# Minibinder substitutions against peptidase inhibitor family I36

The target is a peptidase inhibitor of family I36 from Actinomycetes, possibly a single domain of it.

Target sequence: MRTIRTAARLLAAGALAAAGTLALAAPAQAAPCGWQGDGTQDYNHCGTTNVMLTVEHVFGDDDHFCARPGMNNINAGNSPYNTWRTVYAYYDNGPTNCFYGWYR

Starting binder: SKELAEKLLNELKKAVENALKKAKTESQERQIIRVLESPEFRVLFKSLKAGKAPEDAPELAQQFKDAFEAILAQ

Backbone model:
């Protein structure tokens, strides 16, 4: 039972540290626009409307994903067209008002 | 050399499959995936898939295989 009690004691000490770290009202840094990399399979769409992305996978043909504003997880396991891991995605002047999801 | 491009494509595909299979840690897996995400790998792979082997394709393919082995040796 030490782990739970240790975590509770750390939370109490963390409350004092959190009072010191309440300066964390400092603005959060926005993620860069575009493909995030590092195996996240995330694409940060910095625009205000949905956009069609071309999605590259390790192998097989490219497919497309309609991303919404903000962070999109473009996980290949959710593609009905190519289940090989996604490795890149980019906007290539496609539709700008599509419905969220995967396309061929 | 369409035959060379097909040969190298198959070799690279096998090397990637082997590297992802043999990675033991999140760090090794992440490093392998960073190679796969690199423009250099993606450009070579797309060229080979199109049946086009640049003059330096064998050397580039070997460099990627060596990178995978170096990551796995960690």

Nothing here is measured: all structures and binding effects are computational predictions.

1. Binder V16 rests against target F59, and binder K46 forms salt bridges with target E56 and D62. Does V16Y with K46N improve binding? No, predicted binding is much worse, so the start stays. No reliable pose emerges. Tyrosine may crowd F59, and asparagine lacks lysine's charge.

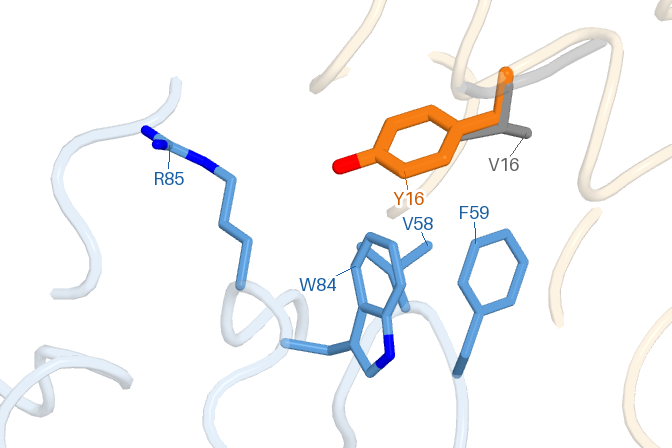
V16Y on the earlier pose, with the old side chain gray, the new one orange, and target V58, F59, W84 and R85 blue. Dashes in these pictures mark polar contacts in a single prediction; the text counts only contacts that most of the models share.

2. Binder R34 pairs with target D38, while binder R42 pairs with target E56 and touches V87 and Y88. Is R34Y with R42V positive, negative or null for affinity? Strongly negative, the prediction says, and both are dropped. The binder's placement is uncertain, plausibly because two salt bridges disappear together.

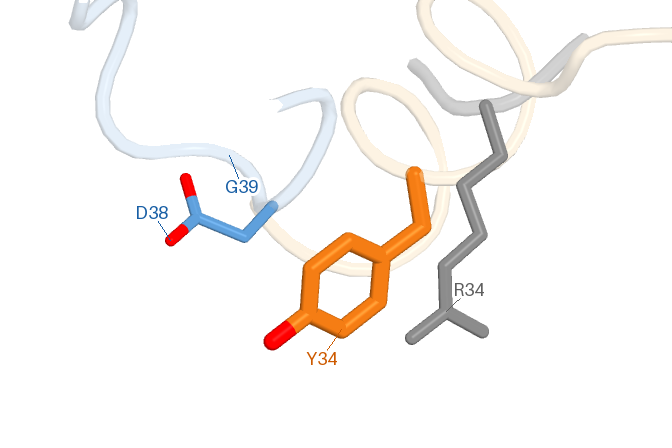
R34Y beside target D38 and G39.

3. Binder E37 hydrogen-bonds to target W35 and the D38 backbone, and binder K49 bonds to target D61 and the G60 backbone. Would E37M with K49Y make the binder better? Probably not; predicted binding is far weaker, and the start stands. No dependable pose appears, perhaps because methionine cannot replace glutamate's hydrogen bonds.

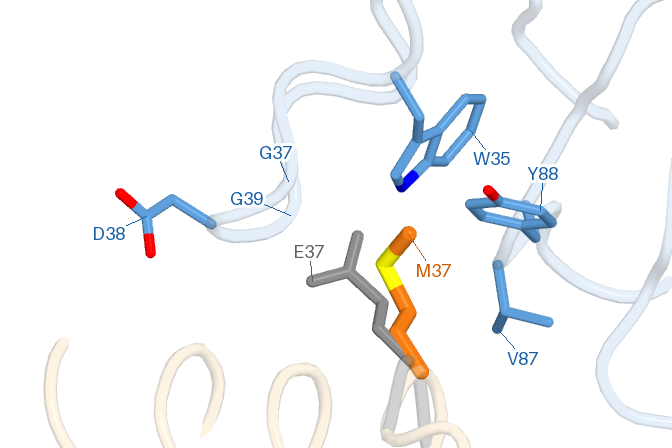
E37M on the earlier pose, near target W35, D38 and V87.

4. Binder K13 lies against target F59, and binder E37 touches target G37 and V87 alongside its hydrogen bonds. Would K13W with E37V tighten or loosen the grip? Loosen it greatly, as modelled, so neither is kept. The pose is unresolved. Valine's side chain offers no hydrogen bonds, and tryptophan may be too bulky.

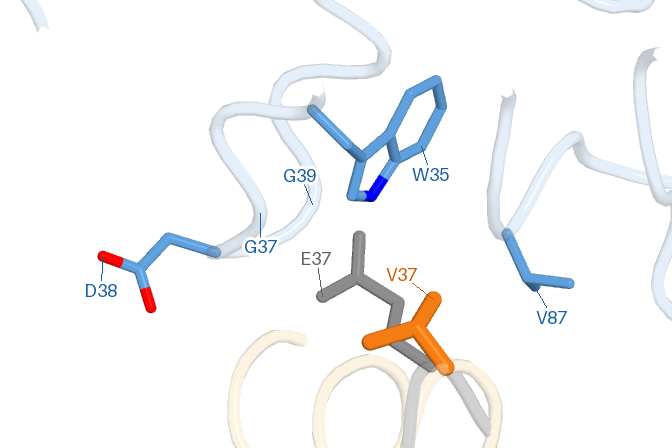
E37V on the earlier pose, near target W35, G37 and V87.

5. Binder F45 touches target V58 and F59, and binder K49 pairs with target D61. True or false: the variant with F45W and K49Y binds less tightly than the start? True, it is predicted to bind far less tightly and is set aside. It finds no clear position; two large rings may overcrowd this target loop.

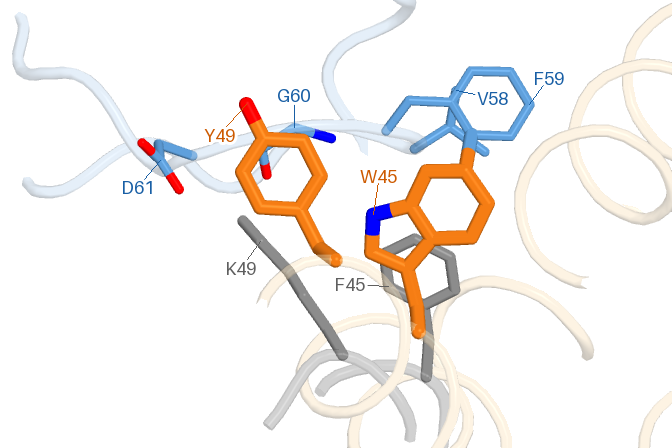
F45W and K49Y beside target V58, F59, G60 and D61.

6. Binder E37 bonds to target W35 and D38, and binder K49 to target G60 and D61. Does E37K with K49Y improve binding? No, computed binding is much worse, and the start remains. The pose is doubtful. Lysine cannot accept hydrogen bonds as glutamate does, though K49Y may share the blame.

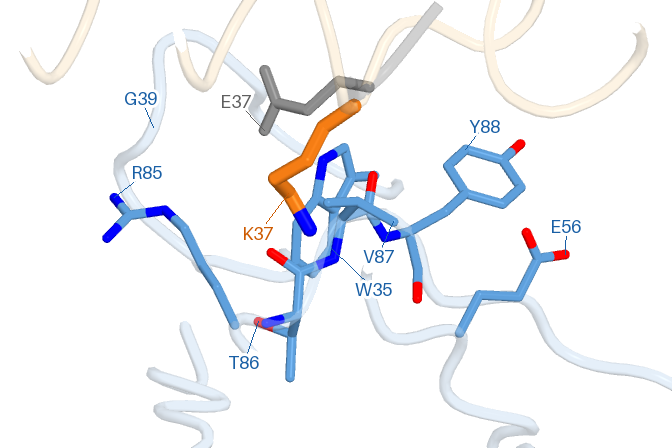
E37K on the earlier pose, near target W35, E56 and V87.

7. Binder K14 has no lasting target contact, while binder K49 bonds to target G60 and D61. Is K14A with K49Q positive, negative or null for affinity? Positive, by prediction, making this the best design so far. A14 also lacks a steady contact, and Q49 rests on target F59. The pose shifts: binder V16 moves from target F59 to W84, and binder L20 and E29 replace I33 at target R85. Neutral glutamine may suit the aromatic ring, or alanine may steady the first helix; neither is tested alone.

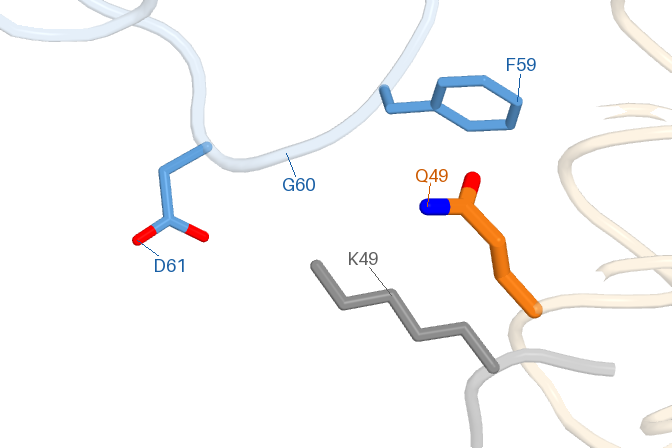
K49Q beside target F59, G60 and D61.

8. With K14A and K49Q carried forward, binder R30 forms a salt bridge and a backbone hydrogen bond with target D38, which binder R34 also touches. Would R30E with R34L make the binder better? Probably not; it is predicted to be much worse and is discarded. No firm pose results, and the new glutamate may repel D38.

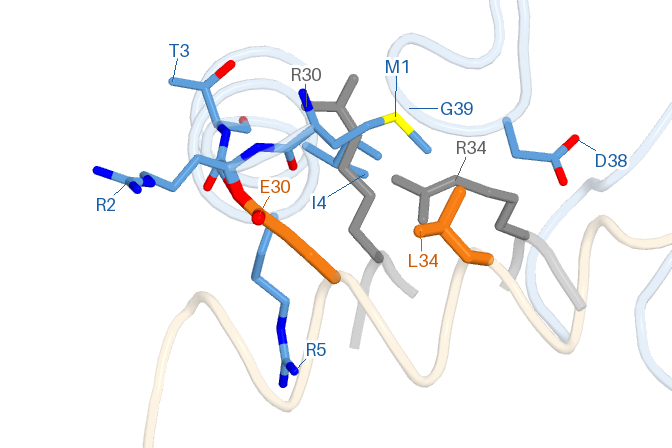
R30E and R34L with target M1 through R5, D38 and G39.

9. Binder K13 touches target F59, and binder R30 pairs with target D38. Would K13W with R30Q tighten or loosen the grip? Loosen it sharply, in the prediction, so both are dropped. The placement is unreliable. Glutamine cannot keep the salt bridge, and tryptophan may crowd F59.

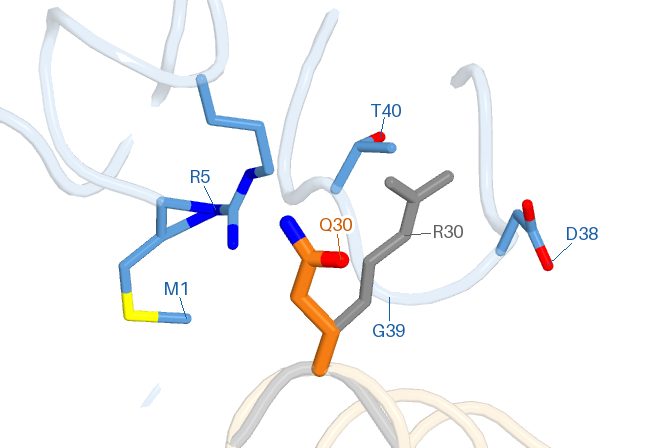
R30Q on the earlier pose, near target D38, G39 and T40.

10. Binder R30 holds target D38, while binder I71, in the fourth helix, has no steady target contact. True or false: the variant with R30A and I71V binds less tightly than the best design so far? True, by a wide computed margin, so neither stays. A30 and V71 make no lasting target contact, and binder V16 and E17 shift from target W84 to F59. Losing the D38 bonds is the likelier cause, although V71 could affect the fold.

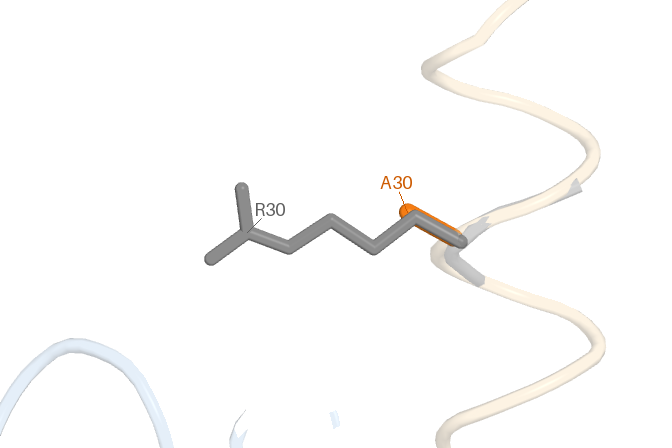
R30A with the old binder laid onto the new pose and no target residue near enough to draw.

11. Binder V16 touches target W84, and binder I33 lies against target G39 and Q41. Does V16L with I33S improve binding? No, modelled binding is far worse, and the pair is rejected. No trustworthy pose remains. Leucine may need too much room, while serine gives up nonpolar surface.

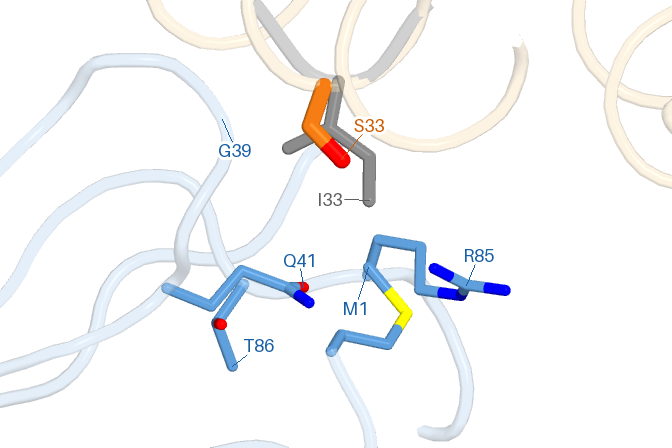
I33S on the earlier pose, near target G39, Q41 and R85.

12. Binder K13 meets target F59, and binder K46 pairs with target E56. Is K13V with K46D positive, negative or null for affinity? The expected effect is strongly negative, so neither is kept. The pose is uncertain. Aspartate probably repels E56, and valine may not reach F59.

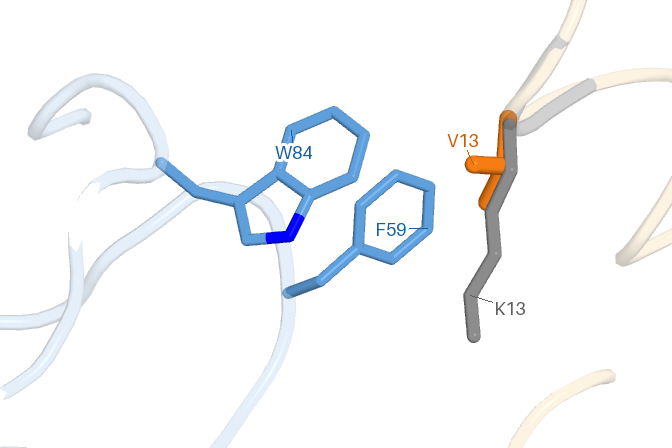
K13V on the earlier pose, near target F59 and W84.

13. Binder K13 touches target F59, and binder E29 forms a salt bridge with target R85. Would K13W with E29I make the binder better? Probably not; predicted binding falls steeply, and both are dropped. As with the earlier K13W designs, no clear pose appears, which suggests excess bulk, though each has a second substitution.

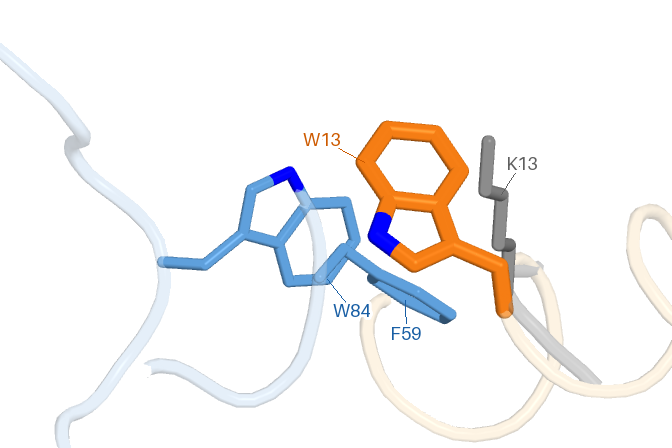
K13W on the earlier pose, near target F59 and W84.

14. Binder R30 bonds to target D38, and binder L36 sits against target V58. Would R30L with L36F tighten or loosen the grip? Loosen it considerably, as computed, so neither carries forward. The placement is unresolved. Leucine loses the charge pairing, and phenylalanine may fit poorly against V58.

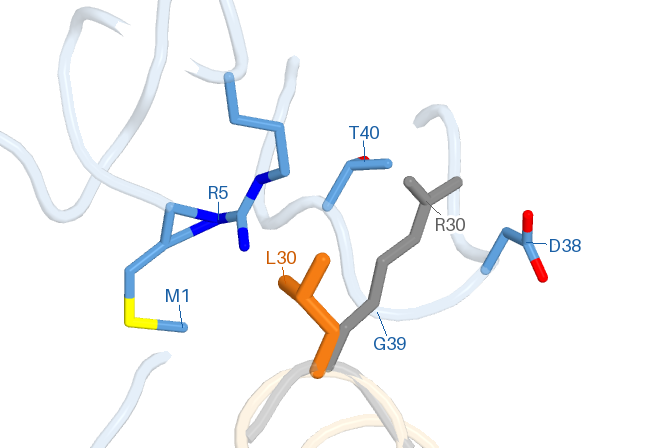
R30L on the earlier pose, near target D38, G39 and T40.

15. Binder R42 pairs with target E56 and touches Y88, while binder Q49 meets target F59. True or false: the variant with R42S and Q49N binds less tightly than the best design so far? True, predicted binding is much weaker, and it is set aside. It has no convincing pose, possibly because both shorter side chains miss their partners.

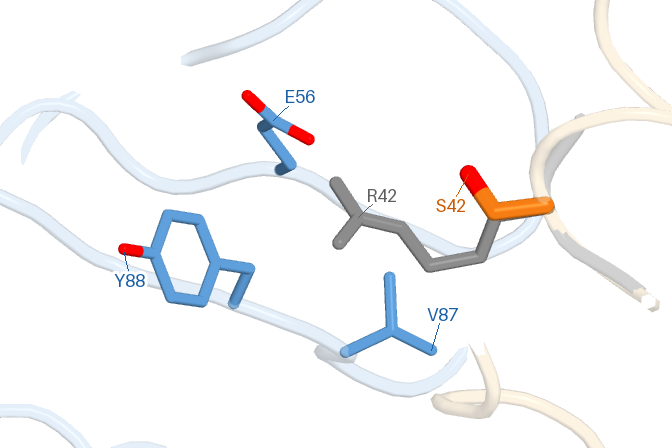
R42S on the earlier pose, near target E56, V87 and Y88.

16. Binder E29 pairs with target R85, and binder F45 touches target V58 and F59. Does E29L with F45W improve binding? No, it makes modelled binding much worse, and neither stays. The pose is doubtful. Leucine cannot form the salt bridge, and tryptophan may again crowd the loop.

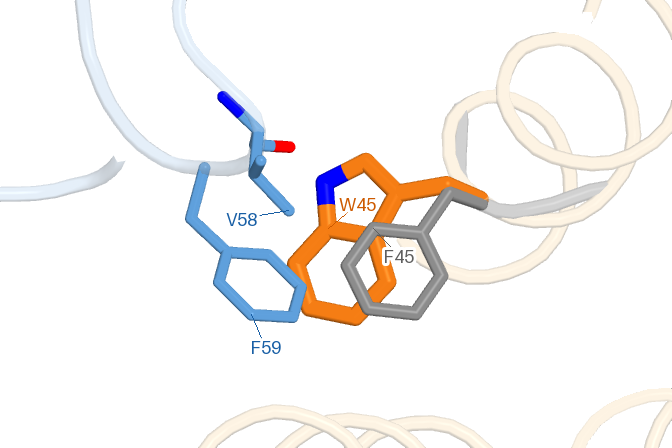
F45W on the earlier pose, near target V58 and F59.

17. Binder E29 pairs with target R85, and binder I33 touches target G39 and Q41. Is E29W with I33Q positive, negative or null for affinity? Heavily negative, by prediction, so both are dropped. No reliable pose emerges; lost charge, added bulk or poorer nonpolar packing could each contribute.

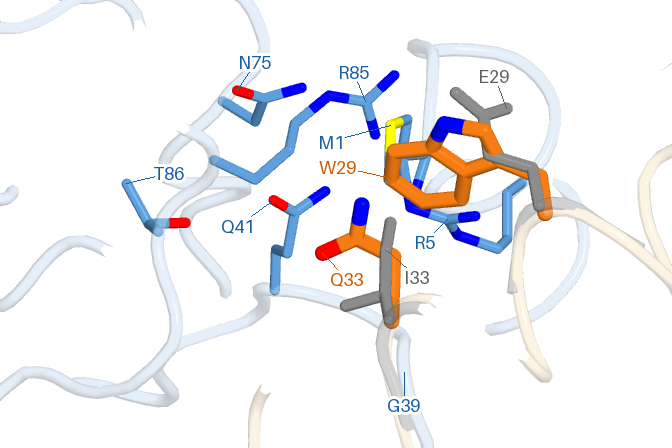
I33Q and E29W on the earlier pose, near target G39, Q41 and R85.

18. Binder P39, in the third helix, has no steady target contact, while binder F45 touches target V58 and F59. Would P39K with F45V make the binder better? Probably, yes; predicted binding is far better, and both are kept. K39 makes no lasting contact. V45 touches target F59, now joined by binder L12 and V16, the latter leaving target W84. Binder I33 replaces L20 and E29 at target R85. The smaller valine may let F59 settle between the first and third helices, consistent with the poor F45W designs, though replacing proline could also help.

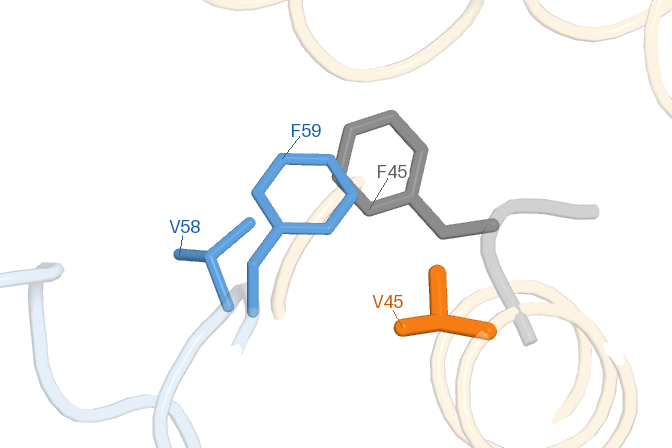
F45V beside target V58 and F59.

The best design overall carries K14A, P39K, F45V and K49Q, and is predicted to bind far better than the start.

Final binder: SKELAEKLLNELKAAVENALKKAKTESQERQIIRVLESKEFRVLVKSLQAGKAPEDAPELAQQFKDAFEAILAQ

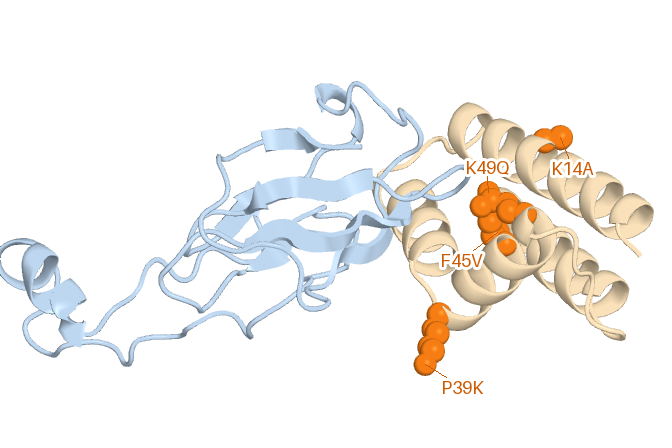
The final complex, with the target pale blue, the binder pale orange and side chains that differ from the start as orange spheres.

The predictions favor surrounding target F59 with the aliphatic parts of binder L9, L12, K13, V16 and V45, plus a neutral Q49 that also hydrogen-bonds to the target G60 backbone. Binder E17, I33 and L36 extend the packing to target W84, R85 and V58, respectively.

They also favor positive side chains opposite the target's acids: binder R34 at target D38, R42 at target E56, and K46 at target D62. Binder position 37 appears to need a hydrogen-bond acceptor, here glutamate, for the target backbone at D38 and G39. Binder R30 seems worth keeping, since every design replacing it fares much worse, although the final contacts do not explain this.

The predictions argue against removing or reversing these charges, making binder position 33 polar, or adding bulky rings at binder positions 13, 16, 36, 45 and 49. Because substitutions come in pairs, each single-position preference remains an inference.